Editing a nanobody against a bdelloid ubiquitin-like domain

The starting design was a 122-residue nanobody set against a ubiquitin-like domain-containing protein from Bdelloidea. All structures and changes in binding described here were computed, not measured.

Target sequence: MVKVWVQCDKNTSEKIKIGPDSDIDDLKQKIFGKADKGKYQATYKGHVLRPSAKVPQDTTDETSIIFSKIGDGPTPGL

Starting design: QVQLVESGGGSVQAGGSLRLSCAASGSVSSIVFTGWYRQAPGKQRELVAAIYGSGNTDYADFVKGRFTISRDNAKNTVYLQMNSLKPEDTAVYYCKAMKENPEYGGRFVSYWGQGTQVTVSS

Backbone model:
């Protein structure tokens, strides 16, 4: 298992345990479940990560994966 | 807004058990994470156990199968069953929830409870 930093809110992040070869789809499924994972988009260092992309191994509490619900409010990076 | 109220703390002898409850009220739809944290005097707050919106769970390594996190969706309550308690488990235990915030670009916002004291005597 490895740990990945995911943003909780503007100022905080959480470490989430996941398998060492997991992709973004696996991470979404762990957090949101199969039915809901498609509602969320992952962004890292300003770039949208595809579901098939490997989970970044270089996350920190200051540089973390950001999930946002697709279609709610202003989209980051417009 | 979400309000979180922890309960179930107290004093027990080593080897004993306690069950903590984290009752959520207010706008409780869209909670995607609930975690139990603990903080002993002079130490940083640390994650003990987490349950995700999916129902998946994570535990800190020091838990070693002694604690179980669970959720009752009908009561909007997350529990921490603590068995085989040790003096080093003495801490204030806090509940945190993460919820979707449509007004914050679809990102999340966190809420904390006020904490419940757990004291384990040798």
């Amino acid at each position: 298992m490895v740990k990945v930093w995911v943003q909780c809110d503007k100022n905080t992040s959480e470490k989430i345990k996941i398998g060492p070869d997991s992709d973004i789809d696996d991470l979404k499924q762990k957090i949101f479940g199969k039915a809901d994972k498609g509602k969320y988009q992952a962004t890292y260092k300003g770039h949208v990560l595809r579901p098939s992309a490997k989970v970044p191994q270089d996350t920190t509490d200051e540089t973390s994966i950001i999930f946002s619900k697709i279609g709610d409010g202003p989209t980051p990076g417009l | 807004q979400v309000q979180l109220v922890e309960s179930g703390g107290g004093s027990v002898q080593a080897g004993g058990s306690l069950r903590l409850s984290c009752a959520a009220s207010g706008s409780v739809s869209s909670i995607v994470f609930t975690g139990w944290y603990r903080q002993a005097p002079g130490k940083q707050r640390e994650l003990v156990a987490a349950i995700y919106g999916s129902g998946n769970t994570d535990y800190a390594d020091f838990v070693k199968g002694r604690f179980t996190i669970s959720r009752d969706n009908a009561k909007n309550t997350v529990y921490l069953q603590m068995n085989s308690l040790k003096p080093e488990d003495t801490a204030v235990y806090y509940c945190k929830a993460m919820k979707e915030n449509p007004e914050y670009g679809g990102r999340f916002v966190s809420y904390w409870g006020q904490g419940t004291q757990v004291t384990v005597s040798s």

Numbering runs sequentially along each chain, without an antibody scheme. The binder's CDR2 loop lay against the target's helix at Lys30, Ile31 and Phe32 and reached the strand carrying Lys17. CDR3 spread over the target's strands and loops around Cys8, Tyr40 and Lys69, while CDR1 and the framework helped cover target Glu14. Each mutant was compared with the parent sequence, meaning the best design up to that point.

Changing binder tyrosine 52 to arginine was a large predicted loss for binding. The CDR2 tyrosine had packed against target Ile16, Lys30 and Ile31, whereas the mutant could not be placed reliably. An aromatic ring suits such a patch of hydrocarbon, and arginine probably covered it poorly while bringing positive charge near a lysine.

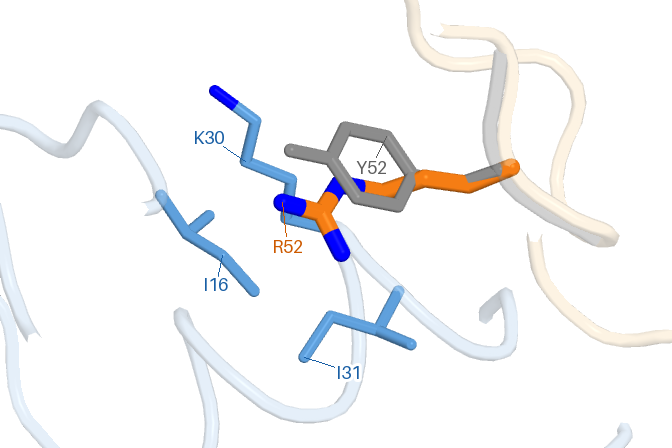
Tyrosine 52 to arginine, overlaid on the parent pose near target Ile16, Lys30 and Ile31, with the old side chain gray, the new one orange and target residues blue. These views use one predicted model apiece and draw its polar contacts as dashes; the text counts only contacts that most of the models share.

Arginine 107 to phenylalanine in CDR3 gave what was likely a poorer binder than the parent sequence. The arginine had rested on target Ile66, and the mutant's position was uncertain. Phenylalanine would seem a reasonable partner for isoleucine, so that contact does not explain the result.

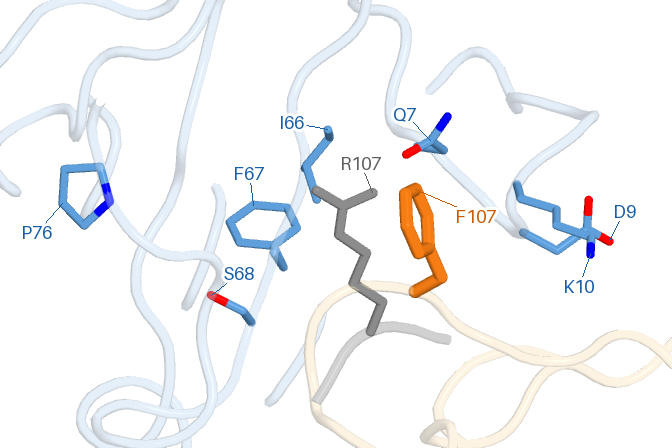
Arginine 107 to phenylalanine near target Ile66, Phe67 and Ser68.

With tyrosine 52 changed to alanine and serine 110 to threonine, recognition of the target was predicted to deteriorate sharply. No dependable complex emerged. Alanine removed the ring from the Ile16 and Ile31 patch of the target, while threonine added a methyl where CDR3 hydrogen-bonded to target Asp9. The missing ring was a plausible cause, though the edits were not separated.

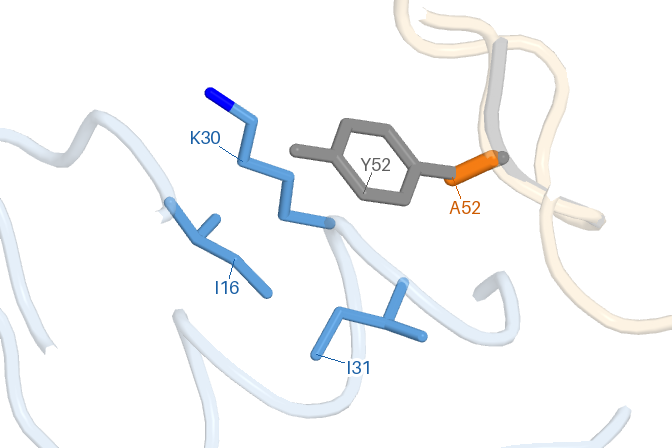
Tyrosine 52 to alanine, overlaid on the parent pose near target Ile16, Lys30 and Ile31.

The mutant carrying glycine 53 to aspartate and aspartate 58 to tryptophan was a much weaker predicted hit, with no settled pose. In CDR2, Gly53 had made a backbone hydrogen bond with target Ile31. Asp58 had bonded to the backbone of target Lys17 and formed a salt bridge with Lys30. Tryptophan could not supply that charge, although the new aspartate may also have been unwelcome.

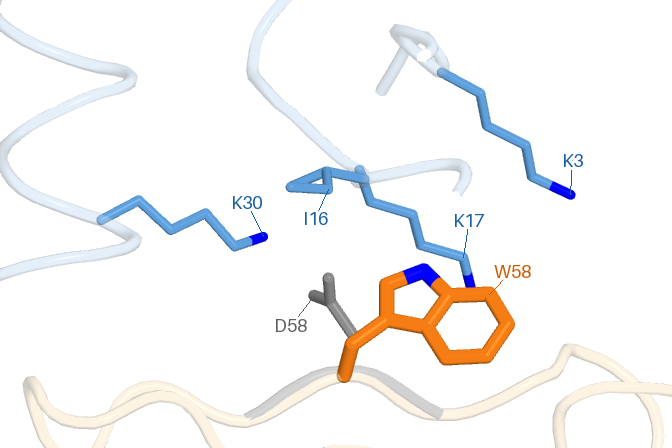
Aspartate 58 to tryptophan, overlaid on the parent pose near target Lys17 and Lys30.

Lysine 96 to glycine with glycine 105 to serine, both in CDR3, came out as likely far looser than the parent sequence. Lys96 had formed a salt bridge with target Glu14, and Gly105 had only grazed target Ser68 and Asp72. The mutant could not be positioned with confidence, perhaps because it lacked the charge pair or because serine restricted the loop.

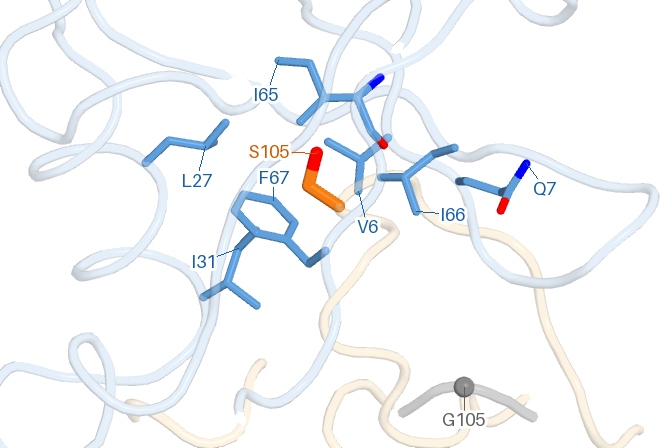
Glycine 105 to serine, overlaid on the parent pose, with target residues including Val6, Ile66 and Phe67.

Serine 54 to valine with tyrosine 59 to lysine was a heavy loss for predicted binding and left the pose unresolved. In CDR2, Ser54 had hydrogen-bonded to the backbone of target Lys30 and Ile31 and packed on Phe32, while the backbone of Tyr59 had bonded to target Lys17. Valine lacks a hydroxyl, and the new lysine may have been repelled by Lys17.

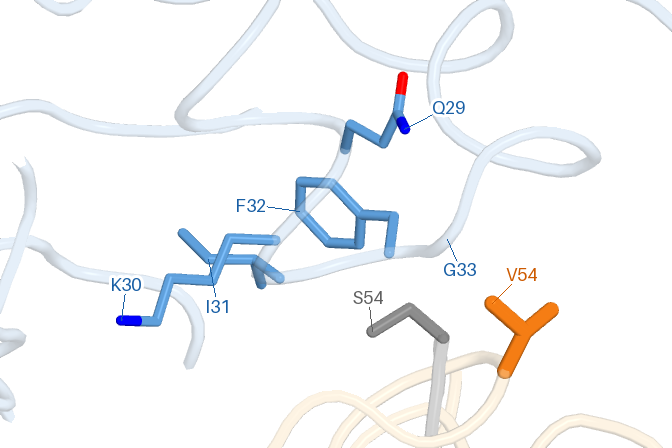
Serine 54 to valine beside target Lys30, Ile31 and Phe32.

Asparagine 56 to isoleucine and serine 110 to arginine made what was likely a far poorer binder. Both original side chains had formed hydrogen bonds, Asn56 in CDR2 to the backbone of target Lys30 and Ser110 to target Asp9. Isoleucine cannot do this, and arginine may have been too long despite its complementary charge. No trustworthy pose was available to tell.

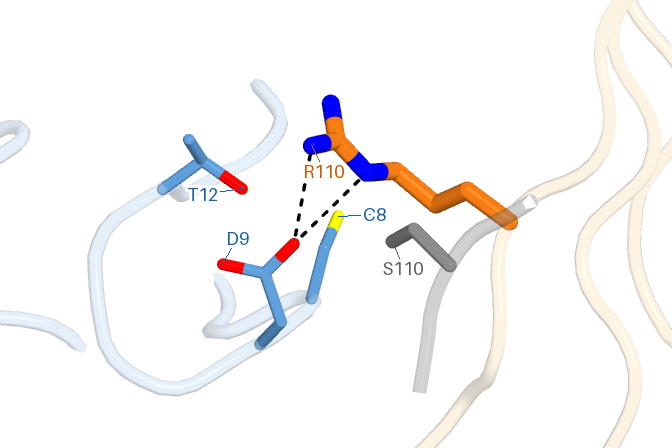
Serine 110 to arginine near target Cys8, Asp9 and Thr12.

When serine 54 became phenylalanine and tyrosine 104 became tryptophan, modelled recognition declined. The mutant's placement was unclear. A ring replaced the small hydroxyl against the target helix, and a larger ring replaced the CDR3 tyrosine that had packed on target Lys10. Either could have crowded its site.

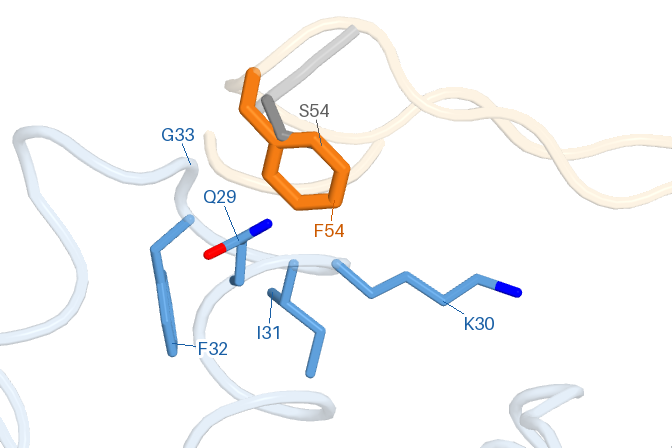
Serine 54 to phenylalanine, overlaid on the parent pose near target Lys30, Ile31 and Phe32.

The binder with tyrosine 52 to arginine and asparagine 56 to glycine was a far weaker hit in the prediction, again lacking a credible pose. The arginine alone had already been enough for a large loss. Glycine also removed the side chain that bonded to the target's Lys30 backbone, but its own cost could not be read.

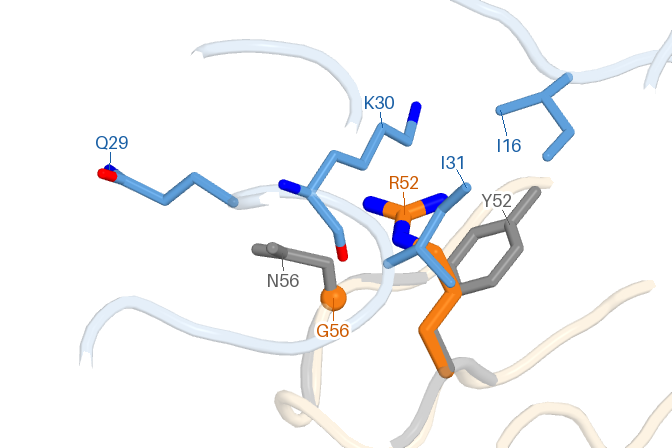
Tyrosine 52 to arginine and asparagine 56 to glycine, overlaid on the parent pose near target Ile16, Lys30 and Ile31.

Lysine 96 to glutamate with tyrosine 104 to valine was expected to bind much more loosely, and no convincing arrangement was found. Glutamate put a like charge where the salt bridge to target Glu14 had been, and valine offered less surface to target Lys10. Both mutants lacking Lys96 fared badly, suggesting that the charge pair mattered, though each carried a second edit.

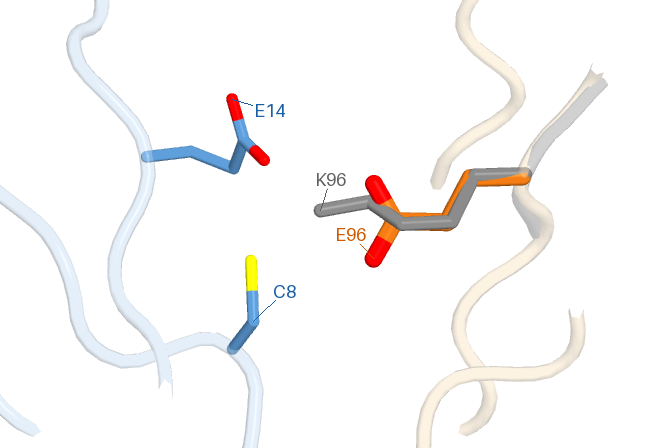
Lysine 96 to glutamate, overlaid on the parent pose near target Cys8 and Glu14.

Serine 54 to glutamine, made alone, was a large predicted loss. The serine's bonds to the target helix gave way to an uncertain pose. Glutamine can form hydrogen bonds too, so polarity was apparently not enough. Together with valine and phenylalanine, it suggested that this position needed a small side chain.

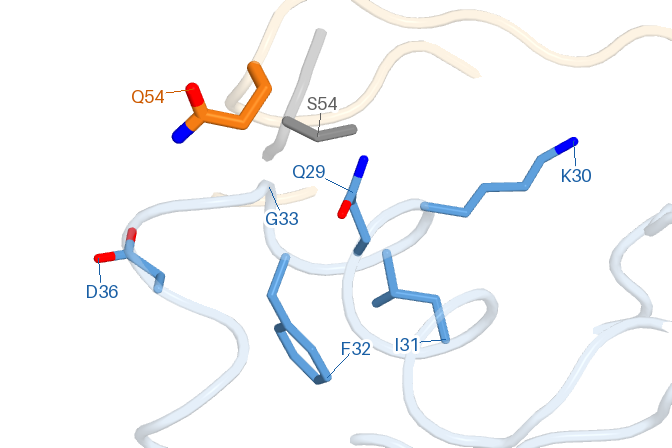
Serine 54 to glutamine near target Lys30, Ile31, Phe32 and Asp36.

Valine 32 to alanine and glycine 106 to arginine yielded a likely much poorer binder that could not be placed securely. Val32 in CDR1 had packed on target Phe32, and Gly106 in CDR3 had made a backbone hydrogen bond with target Lys69. Alanine shortened a hydrophobic contact, while arginine may have obstructed the close approach of the two backbones.

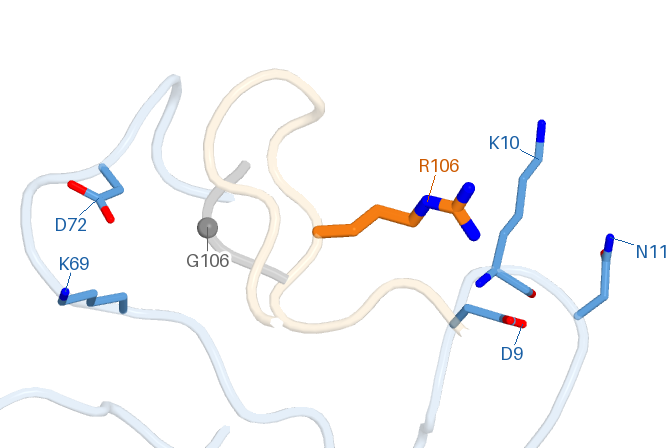
Glycine 106 to arginine, overlaid on the parent pose near target Lys10, Lys69 and Asp72.

With asparagine 56 changed to aspartate and glycine 106 to asparagine, predicted recognition fell steeply. The pose was too doubtful to show whether the bonds to target Lys30 and Lys69 survived. Aspartate keeps the shape of asparagine, whereas any side chain at 106 adds bulk and limits backbone angles, making that edit the likelier cause.

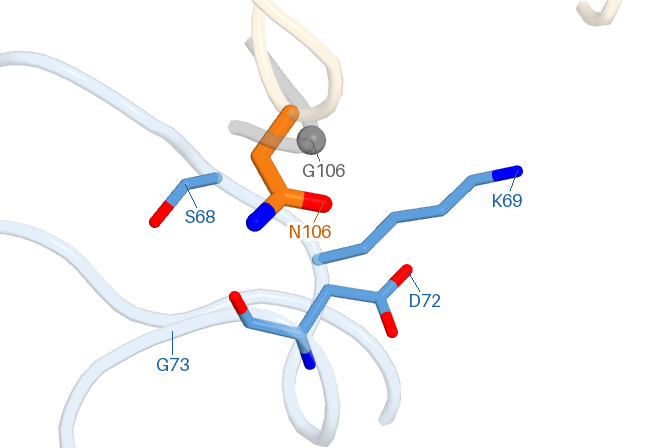
Glycine 106 to asparagine near target Ser68, Lys69 and Asp72.

The mutant with asparagine 56 to aspartate and valine 109 to alanine was a stronger predicted hit than the parent sequence. Asp56 traded the hydrogen bond to the target's Lys30 backbone for packing and a salt bridge with that lysine. Position 109 in CDR3 only brushed target Cys8 and Asp9, before and after. The charge pair was the more evident explanation, though not isolated, and the result strengthened the suspicion that losing Gly106 had hurt the previous mutant. Both edits entered the parent sequence.

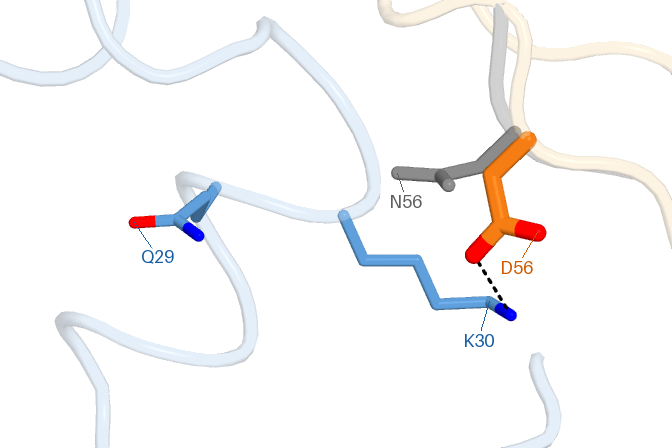
Asparagine 56 to aspartate near target Gln29 and Lys30.

Isoleucine 31 to phenylalanine with phenylalanine 33 to isoleucine, both in the binder's CDR1, was predicted to bind far more tightly. Binder position 31 had no steady target contact in either form. Phe33 had packed on target Glu14, whereas Ile33 packed on target Ile31, a better hydrophobic match. Binder Phe108 and Ser110 gained packing on target Cys8 and Asp9, respectively. However, binder Ser54 lost its backbone bond with target Ile31, and framework Asp61 lost its salt bridge with target Lys17. These mixed shifts did not fully explain so large a gain. Both edits were carried forward.

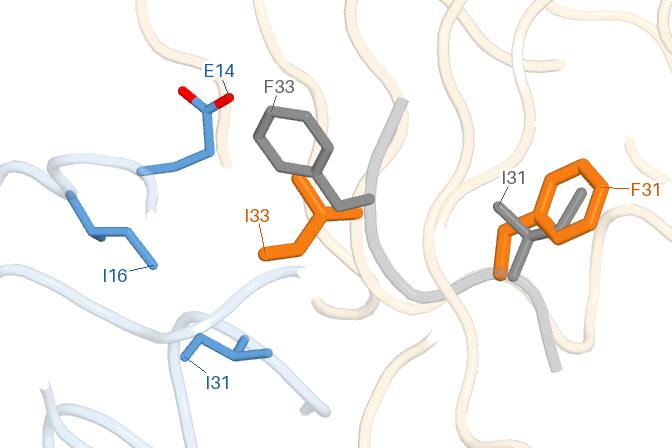
Phenylalanine 33 to isoleucine and isoleucine 31 to phenylalanine in the binder, with target Glu14, Ile16 and Ile31.

Glycine 53 to lysine was a predicted gain for binding. Lys53 kept the backbone bond with target Ile31 and added a salt bridge to Asp36 in a target loop. The binder's Ser54 backbone bond and Asp61 salt bridge returned, while Ile33 stopped packing on target Ile31 and Ser54 on target Lys30. The position evidently had room for a side chain, and the nearby acid may help explain why the earlier mutant with aspartate here fared badly. Lys53 joined the parent sequence.

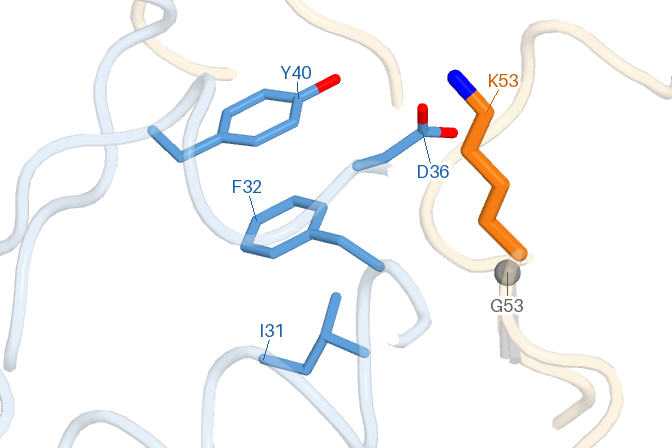
Glycine 53 to lysine near target Ile31, Phe32, Asp36 and Tyr40.

Glycine 105 to serine, this time alone, produced a likely poorer binder than the parent sequence. The glycine had lightly skimmed the target from Ser68 to Pro74. Serine packed on target Asp72, and binder Phe108 gained contact with target Tyr40, but binder Tyr104, Phe108 and Ser110 lost their packing on target Lys10, Cys8 and Asp9, respectively. The local contact seemed to come at the price of shifting CDR3, and the edit was dropped.

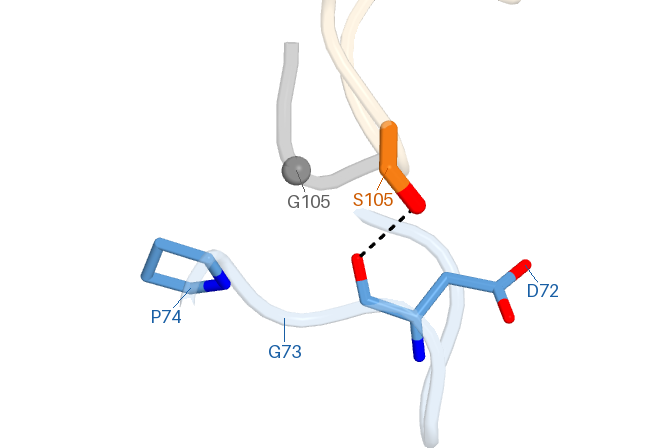
Glycine 105 to serine near target Asp72, Gly73 and Pro74.

The best design overall carried isoleucine 31 to phenylalanine, phenylalanine 33 to isoleucine, glycine 53 to lysine, asparagine 56 to aspartate and valine 109 to alanine. It was predicted to bind far better than the starting design, with a confidently modelled interface.

Final design: QVQLVESGGGSVQAGGSLRLSCAASGSVSSFVITGWYRQAPGKQRELVAAIYKSGDTDYADFVKGRFTISRDNAKNTVYLQMNSLKPEDTAVYYCKAMKENPEYGGRFASYWGQGTQVTVSS

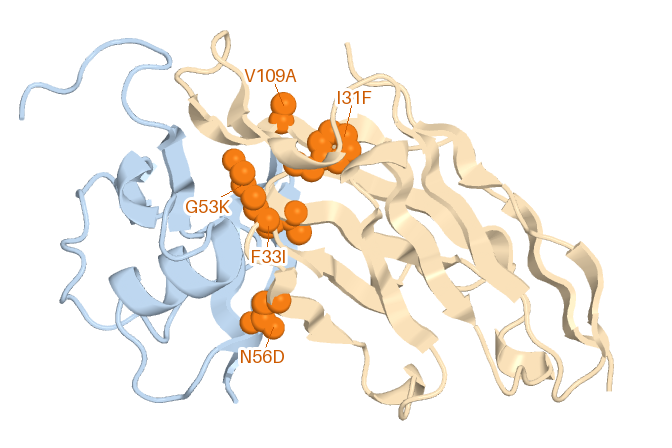
The final complex, with the target pale blue, the binder pale orange and side chains that differ from the start as orange spheres.

For this target, the predictions favored matched charges around hydrophobic packing. Binder acids at 56 and 58 met target Lys30, Asp61 met target Lys17, and Glu100 met target Lys69. Binder lysines at 53 and 96 answered target Asp36 and Glu14. Binder Tyr52 covered target Ile16 and Ile31, while Val32 and Phe108 shared target Phe32. Of these, positions 32, 58 and 96 were edited only in pairs, and 61, 100 and 108 never. The CDR1 pair Phe31 and Ile33 brought the largest predicted gain, although neither steadily touched the target in the final model.

The predictions also favored keeping the binder's small serine at 54 and its glycines at 105 and, less directly, 106, where it lay close to the target. They argued against bulk at those positions, replacing the ring at 52, putting phenylalanine in place of Arg107, and removing or reversing a paired charge.